# Binder variants against a polymerase beta nucleotidyltransferase domain-containing protein

The target is a bacterial polymerase beta nucleotidyltransferase domain-containing protein.

Target sequence: MQNNTKLLELKELLAVQSELELVILVGSQAHGNANQDSDWDFAIRWIEYLEPMQQLAKTERLRRLLAKQLLQTDVNIDLIDLCRATLAMRAVVAEEGLILKGEESLAWAHFLQRTWRDLEGFYWNKIYAA

Starting binder sequence: SNNAKARVALLAAAVSGKDPNVSREAVREVLEQFVSADFADSMIKQLKDAEEEEVVSVLRRNGTGVGDLSDKELLSIGRAVIAVAKRN

In silico complex, binder last:
Amino acid sequence: MQNNTKLLELKELLAVQSELELVILVGSQAHGNANQDSDWDFAIRWIEYLEPMQQLAKTERLRRLLAKQLLQTDVNIDLIDLCRATLAMRAVVAEEGLILKGEESLAWAHFLQRTWRDLEGFYWNKIYAA
Amino acid sequence: SNNAKARVALLAAAVSGKDPNVSREAVREVLEQFVSADFADSMIKQLKDAEEEEVVSVLRRNGTGVGDLSDKELLSIGRAVIAVAKRN
């Protein structure tokens, strides 16, 4: 992120998106390594009561809103569903992500706890299962 | 392709003419040209409160062969989905 004003505007946009529990910026935009052509990668979590098709429709709406806010086309906005993310992606989110919404939530605390537990089990198995 | 476009054109005409006989089955048959039967059924059951553009975007991202359709044809599908979803 090259500009604190842009970050604050993103947080304000995301704060008013009802039913959106978590948003974490990852990748080059989170690390400050982005150029003008870099994608914007966000990991997201919707509240559990949404039906799957409702989640898909709301995700497309969110993509359009983010693209407009960031002056990008929709293809440059990548939205990653945390509920279906690989352990590798969860590790990136937990260790390197810039949280934009939900930092004080139980959803975030539970995500971090589960991810670190799963990572510990993975590394334990890799060290001792040979 | 030609069959898909013909079915979309008939659906668009029915929607534009305010035909009350636009059926769930007709909309499902059109959707099944681009998505699975289960996906089509879920769209009809769950998207009554969505906007037309959101339905189109879901179809573009998840469907195959959608690129052959014009924006006008896609919006007609979106309207039809919402219309039959609201009758549930």

All structures and binding outcomes here come from computation rather than measurement.

## p.Phe39Ile and p.Leu47Phe

Where does a candidate with p.Phe39Ile and p.Leu47Phe stand against the starting binder, the first incumbent? Far behind in predicted binding. Binder Phe39, in helix 3, rests against target Met53 and Leu56, and binder loop residue Leu47 also meets that methionine. The candidate cannot be placed reliably on the target. Both swaps stay hydrophobic, suggesting a problem of shape, but their effects are not separated here.

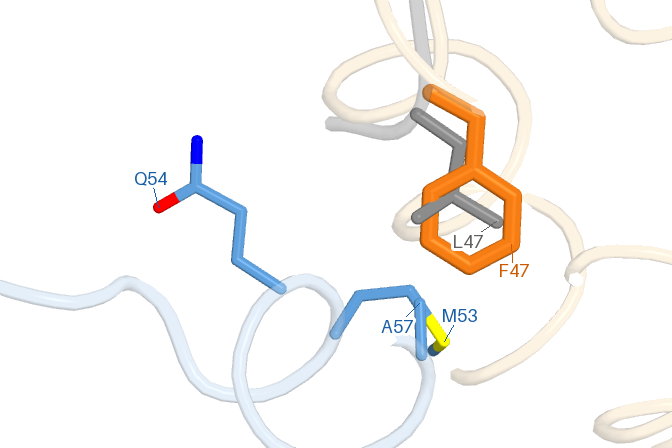
Binder p.Leu47Phe is overlaid on the earlier pose, with the old side chain gray, the new one orange and target Met53, Gln54 and Ala57 blue. Each close-up shows one of several predicted models, with close polar atoms joined by dashes; the text counts only contacts that most of the models share.

## p.Arg61Lys

Does p.Arg61Lys give the target a stronger partner than the incumbent? No, a much weaker one is predicted. Binder Arg61, in helix 4, forms a salt bridge with target Glu60 and lies against target Arg63 despite their like charges. Lysine keeps the charge, yet no dependable binding mode emerges, so arginine's reach or flat guanidinium group probably matters.

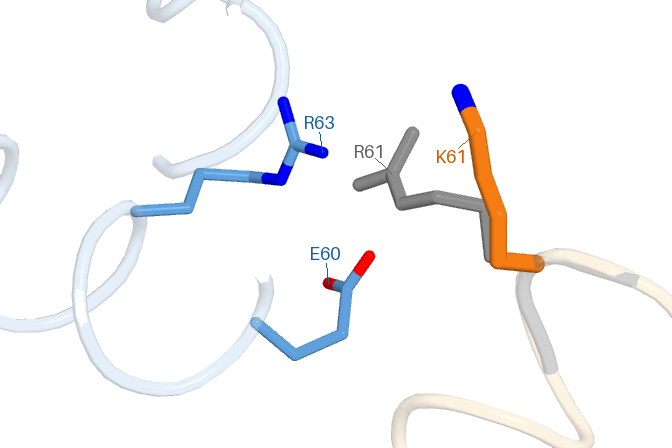
Binder p.Arg61Lys is overlaid on the earlier pose beside target Glu60 and Arg63.

## p.Arg61Tyr

Does the p.Arg61Tyr candidate bind less well than the incumbent? Yes, far less well in the prediction, and its placement is uncertain. Tyrosine offers a flat surface but no positive charge, so it presumably cannot replace the salt bridge to target Glu60.

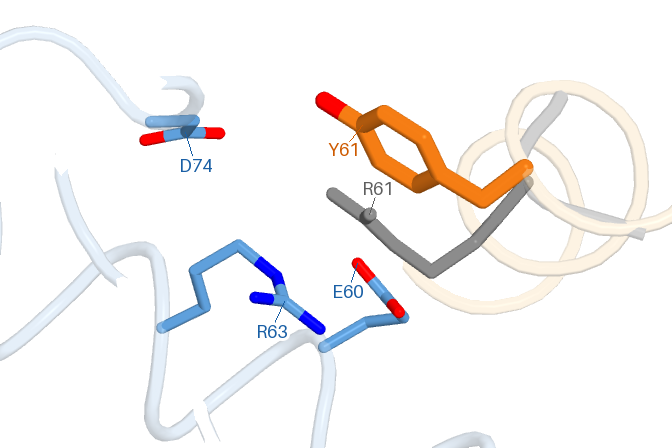
Binder p.Arg61Tyr is overlaid on the earlier pose near target Glu60, Arg63 and Asp74.

## p.Ser42Phe

Where does p.Ser42Phe place the binder relative to the incumbent? Far behind in computed binding. Binder Ser42, in helix 3, only grazes target Met53, and with phenylalanine no convincing complex forms. A large ring may not fit here, even beside a hydrophobic target residue.

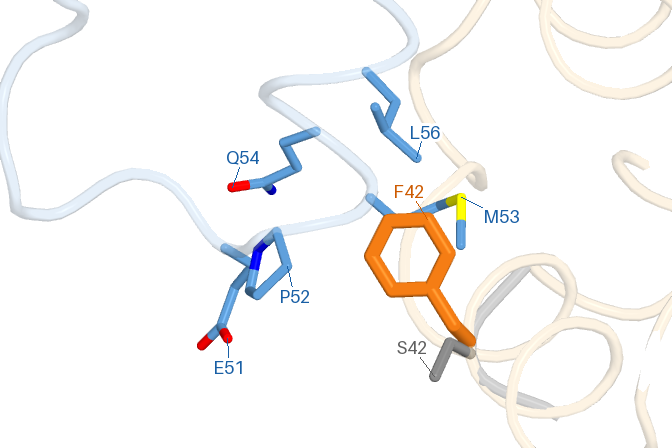
Binder p.Ser42Phe is overlaid on the earlier pose near target Glu51, Pro52, Met53, Gln54 and Leu56.

## p.Val58Arg and p.Arg61Gln

Do p.Val58Arg and p.Arg61Gln make a stronger partner than the incumbent? No, a far weaker one is expected, with no settled position on the target. Binder Val58, in helix 4, sits against target Leu56 and Ala57. Arginine brings bulk and charge to that nonpolar patch, while glutamine removes the charge that pairs with target Glu60. Either could be responsible.

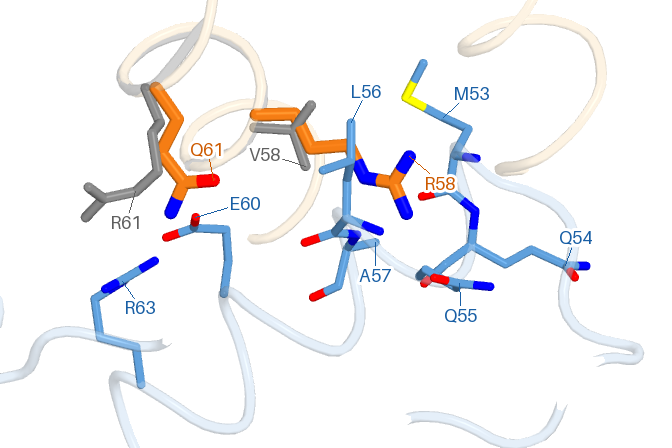
Binder p.Val58Arg and p.Arg61Gln are overlaid on the earlier pose near target Leu56, Ala57, Glu60 and Arg63.

## p.Glu54Asp

Does the p.Glu54Asp candidate bind less well than the incumbent? No, it is predicted to bind better and becomes the incumbent. Binder Glu54, in helix 4, lies against target Arg61. Aspartate keeps that contact and adds salt bridges to target Arg61 and Arg64, while binder Glu53 gains packing and a salt bridge with target Arg64. The shorter side chain seems to position the same charge better.

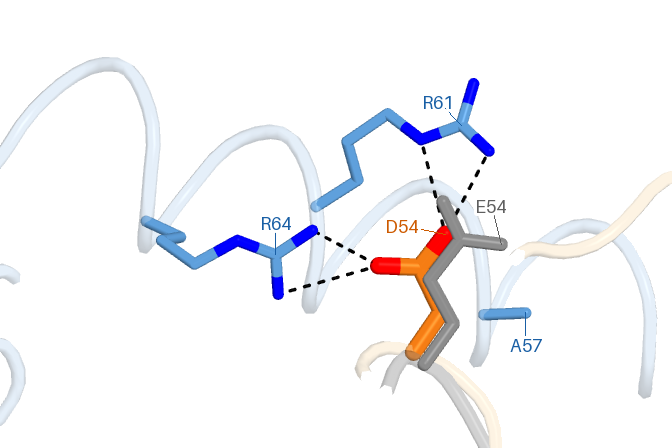
Binder p.Glu54Asp is shown with target Ala57, Arg61 and Arg64.

## p.Phe39Ile

Where does p.Phe39Ile alone stand against the new incumbent? Far behind in modelled binding, without a trustworthy placement. This isolates a swap from the first candidate. The smaller, branched isoleucine probably cannot cover target Met53 and Leu56 as the aromatic ring does.

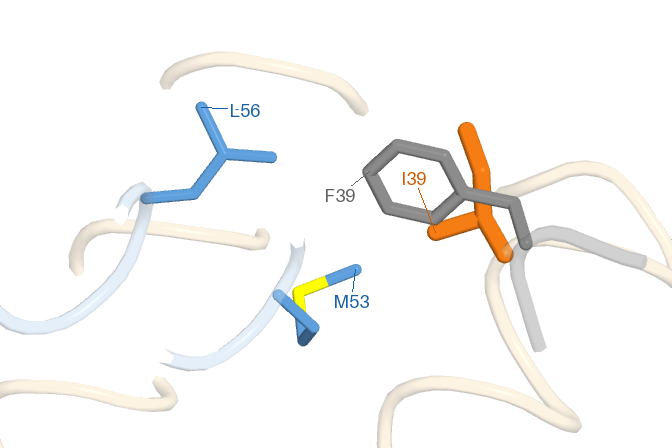
Binder p.Phe39Ile is shown with target Met53 and Leu56.

## p.Arg61Lys on the Asp54 background

With binder Asp54 in place, does p.Arg61Lys give the target a stronger partner? No, again a much weaker one is predicted, and the complex is poorly defined. The added salt bridges elsewhere apparently cannot compensate for losing arginine opposite target Glu60.

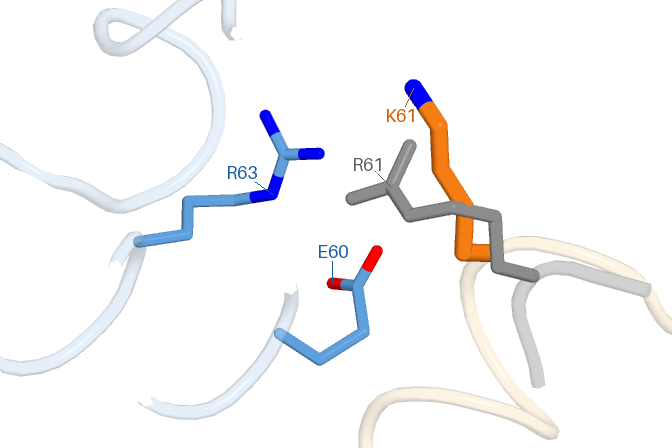
Binder p.Arg61Lys appears beside target Glu60 and Arg63.

## p.Gln46Asn

Does the p.Gln46Asn candidate bind less well than the incumbent? No, its computed binding is better, and the swap is carried forward. Binder Gln46, in helix 3, contacts target Glu51 and Met53 and hydrogen-bonds to the latter's backbone. Asparagine keeps the packing but loses that bond. A shorter amide may fit more easily, though the contacts do not explain the gain.

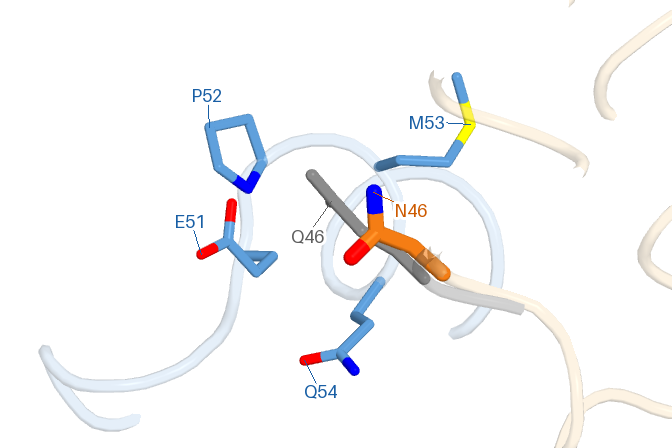
Binder p.Gln46Asn is shown with target Glu51, Pro52, Met53 and Gln54.

## p.Glu51Lys and p.Arg61Val

Where do p.Glu51Lys and p.Arg61Val leave the binder relative to the incumbent? Far behind in predicted binding, with no reliable arrangement. Binder Glu51, in a loop, lightly touches target Arg61, which could repel a lysine. Valine cannot form the salt bridge to target Glu60. Both changes look unfavorable, but their shares are unknown.

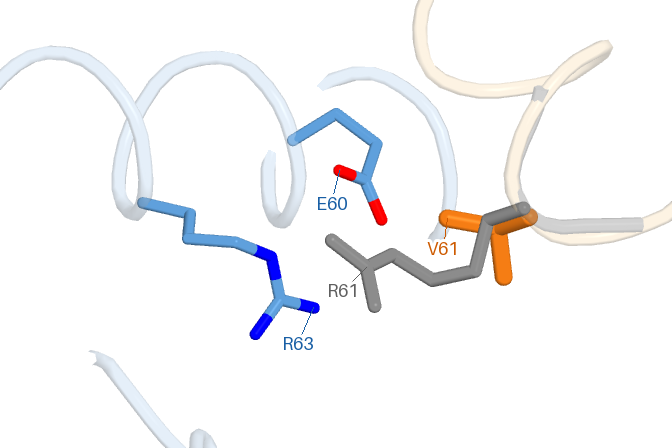
Binder p.Arg61Val is overlaid on the earlier pose beside target Glu60 and Arg63.

## p.Phe39Asp and p.Ser42Gln

Do p.Phe39Asp and p.Ser42Gln give the target a stronger partner than the incumbent? No, a far weaker one is computed, and its position is unresolved. In the incumbent, binder Ser42 now joins Phe39 against target Met53. Aspartate puts a charge where a ring met nonpolar side chains, and glutamine may crowd the site, so either could contribute.

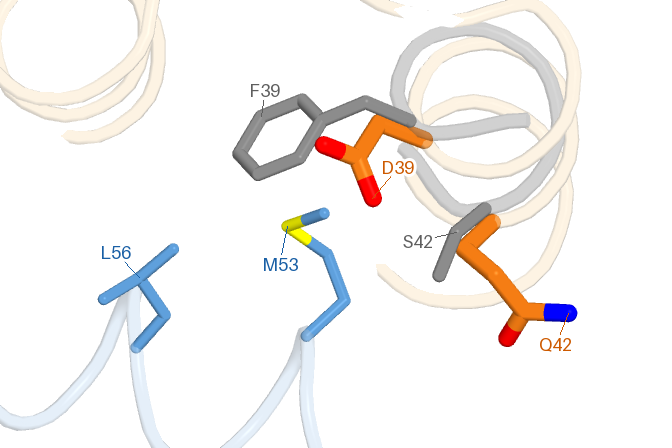
Binder p.Phe39Asp and p.Ser42Gln appear with target Met53 and Leu56.

## p.Ala50Val

Does the p.Ala50Val candidate bind less well than the incumbent? Yes, it is expected to bind far less well. Binder Ala50, in a loop, skims target Ala57 and Arg61. Valine instead brushes target Gln54 and Ala57, and binder Ser42 loses its packing against target Met53. Extra bulk may shift the loop, although these modest changes hardly account for so large a drop.

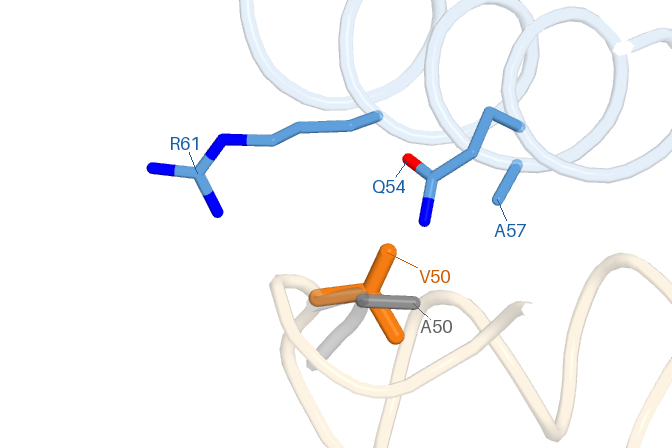
Binder p.Ala50Val is shown with target Gln54, Ala57 and Arg61.

## p.Glu53Ala

Where does p.Glu53Ala stand against the incumbent? About level in predicted binding, so the incumbent stays. Binder Glu53, in helix 4, lies against target Arg64 and forms a salt bridge with it, whereas alanine scarcely reaches it. Binder Glu51 picks up a salt bridge to the same arginine, which may offset the loss.

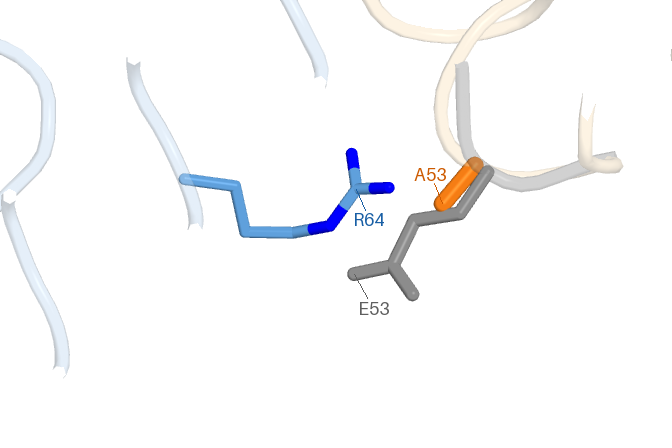
Binder p.Glu53Ala appears beside target Arg64.

## p.Leu47Val

Does p.Leu47Val make a stronger partner than the incumbent? No, the modelled partner is much weaker. Both leucine and valine contact target Met53 from this binder loop, so the contacts leave the result unexplained. Valine's shorter reach or branching near the backbone may spoil the fit.

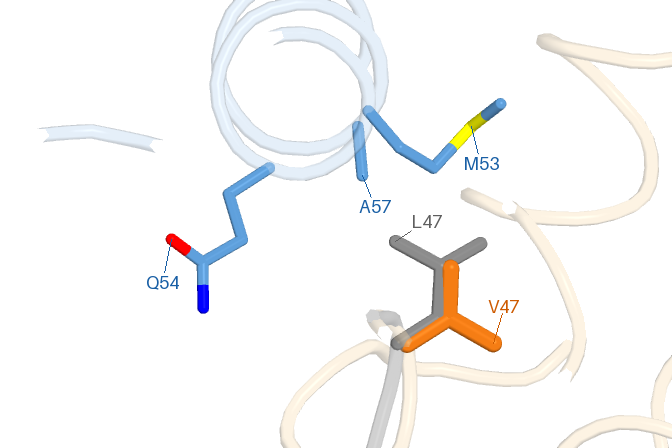
Binder p.Leu47Val is shown with target Met53, Gln54 and Ala57.

## p.Phe39Tyr and p.Glu53Asp

Does a candidate with p.Phe39Tyr and p.Glu53Asp bind less well than the incumbent? Yes, far less well by prediction, with no credible binding mode. Tyrosine adds a hydroxyl near target Met53 and Leu56, and aspartate shortens the acid facing target Arg64. Since binder position 53 tolerates alanine, tyrosine is the likelier cause, but neither swap is tested alone.

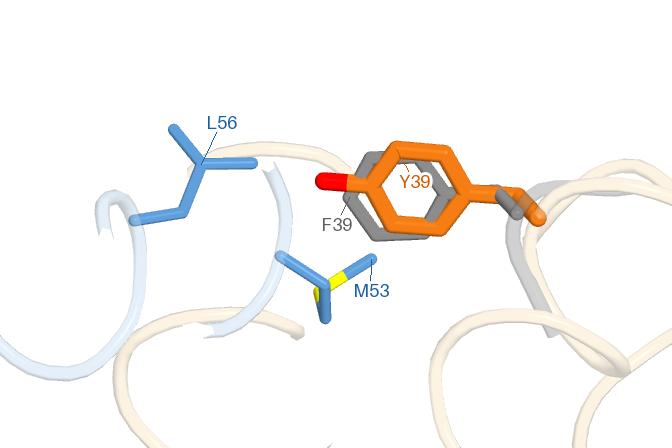
Binder p.Phe39Tyr appears with target Met53 and Leu56.

## p.Ser57Gly and p.Ile82Val

Where do p.Ser57Gly and p.Ile82Val put the binder relative to the incumbent? Ahead in predicted binding, and both are kept. Binder Ser57, in helix 4, rests against target Glu60, which glycine hardly touches. Binder position 82, in helix 5, has no consistent target contact before or after.

Elsewhere, binder Glu51 gains packing against target Arg61 and a salt bridge to target Arg64, and binder Asp54 meets target Ala57, while binder Ser42 loses its packing with target Met53. Removing the serine side chain may let the binder settle differently, but neither swap can be credited separately.

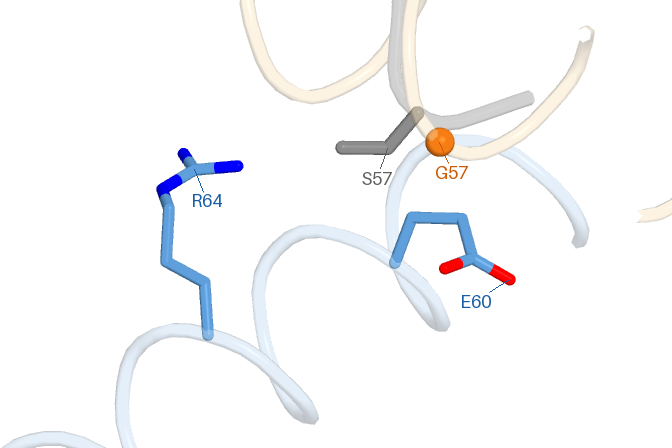
Binder p.Ser57Gly is shown with target Glu60 and Arg64.

## p.Glu51Gln and p.Arg61Asp

Do p.Glu51Gln and p.Arg61Asp give the target a stronger partner than this incumbent? No, a far weaker one is predicted. At binder position 51, glutamine still lies against target Arg61 but trades salt bridges with target Arg61 and Arg64 for a hydrogen bond to the latter. Binder Asp61 puts a negative charge near target Glu60, where arginine made a salt bridge. Binder Glu53 also loses its bridge to target Arg64. Poorer charge matching at either swapped position could explain the drop.

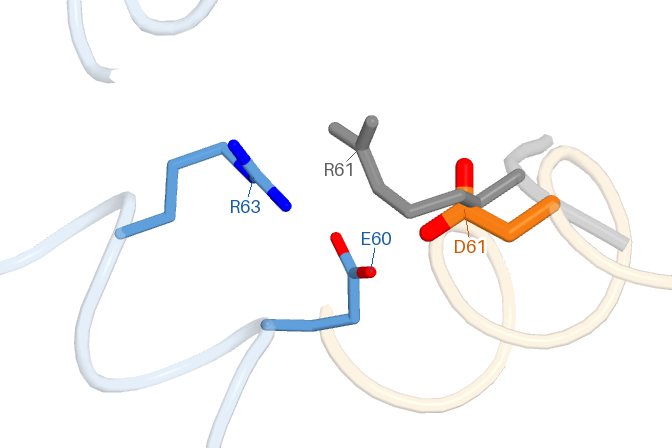
Binder p.Arg61Asp appears beside target Glu60 and Arg63.

## p.Met43Leu and p.Asp54Glu

Does a candidate with p.Met43Leu and p.Asp54Glu bind less well than the incumbent? Yes, its computed binding is far poorer. At binder position 43, in helix 3, leucine contacts target Met53 as methionine does. Binder Glu54 still meets target Arg61 but loses aspartate's packing with target Ala57 and salt bridge to target Arg64.

Binder Glu51 and Glu53 also lose their bridges to target Arg64, and the former no longer packs against target Arg61, although binder Leu47 gains contact with target Ala57. The earlier benefit of p.Glu54Asp alone points to its reversal as a cause, without clearing p.Met43Leu.

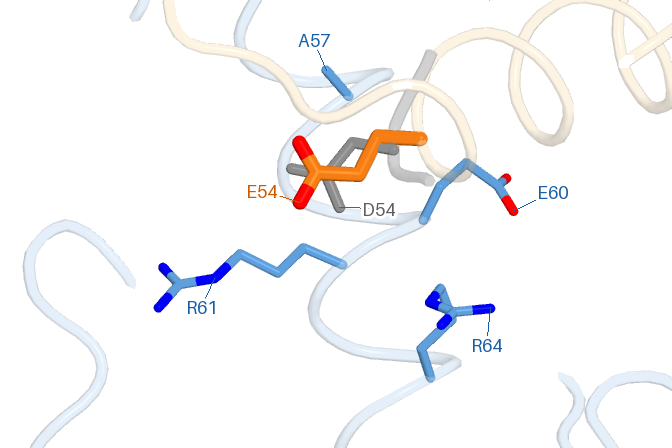
Binder p.Asp54Glu is shown with target Ala57, Glu60, Arg61 and Arg64.

## The resulting binder

The best design carries p.Gln46Asn, p.Glu54Asp, p.Ser57Gly and p.Ile82Val. It is predicted to bind far better than the starting binder, through a confidently modelled interface.

Final sequence: SNNAKARVALLAAAVSGKDPNVSREAVREVLEQFVSADFADSMIKNLKDAEEEDVVGVLRRNGTGVGDLSDKELLSIGRAVVAVAKRN

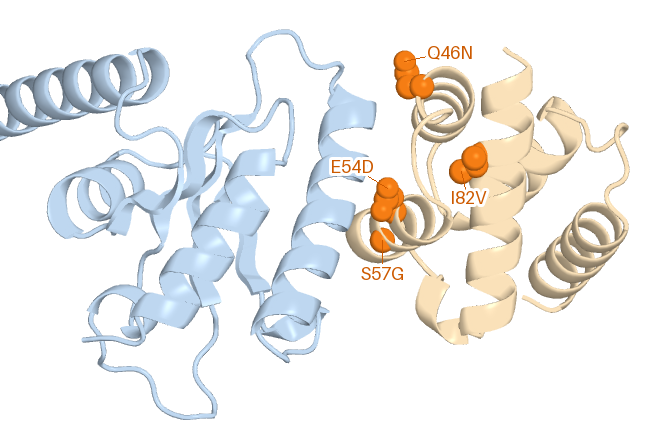
The whole final complex shows the target in pale blue and the binder in pale orange, with side chains that differ from the start as orange spheres.

## What this target wants from a binder

Around target Met53, Leu56 and Ala57, the predictions favor closely fitted hydrophobic side chains: binder Phe39, Met43, Leu47 and Val58. Single swaps support phenylalanine at 39 and leucine at 47, whereas Met43 and Val58 are changed only in combinations. Beside this patch, the short amide of binder Asn46 is preferred to glutamine. In the final model it contacts target Glu51 and Met53 and makes a backbone hydrogen bond to target Gln54.

Opposite target Arg61 and Arg64, the predictions favor an acidic cluster of binder Glu51, Glu53 and Asp54. Aspartate outperforms glutamate at 54, while 53 can become alanine with little change. Opposite target Glu60, they favor binder Arg61, for which even lysine is a poor substitute. Binder Gly57 and Val82 are supported only as a pair.

The predictions argue against adding bulk at binder positions 42 and 50, reshaping the hydrophobic side chains at 39 and 47, lengthening the acid at 54 and replacing the arginine at 61.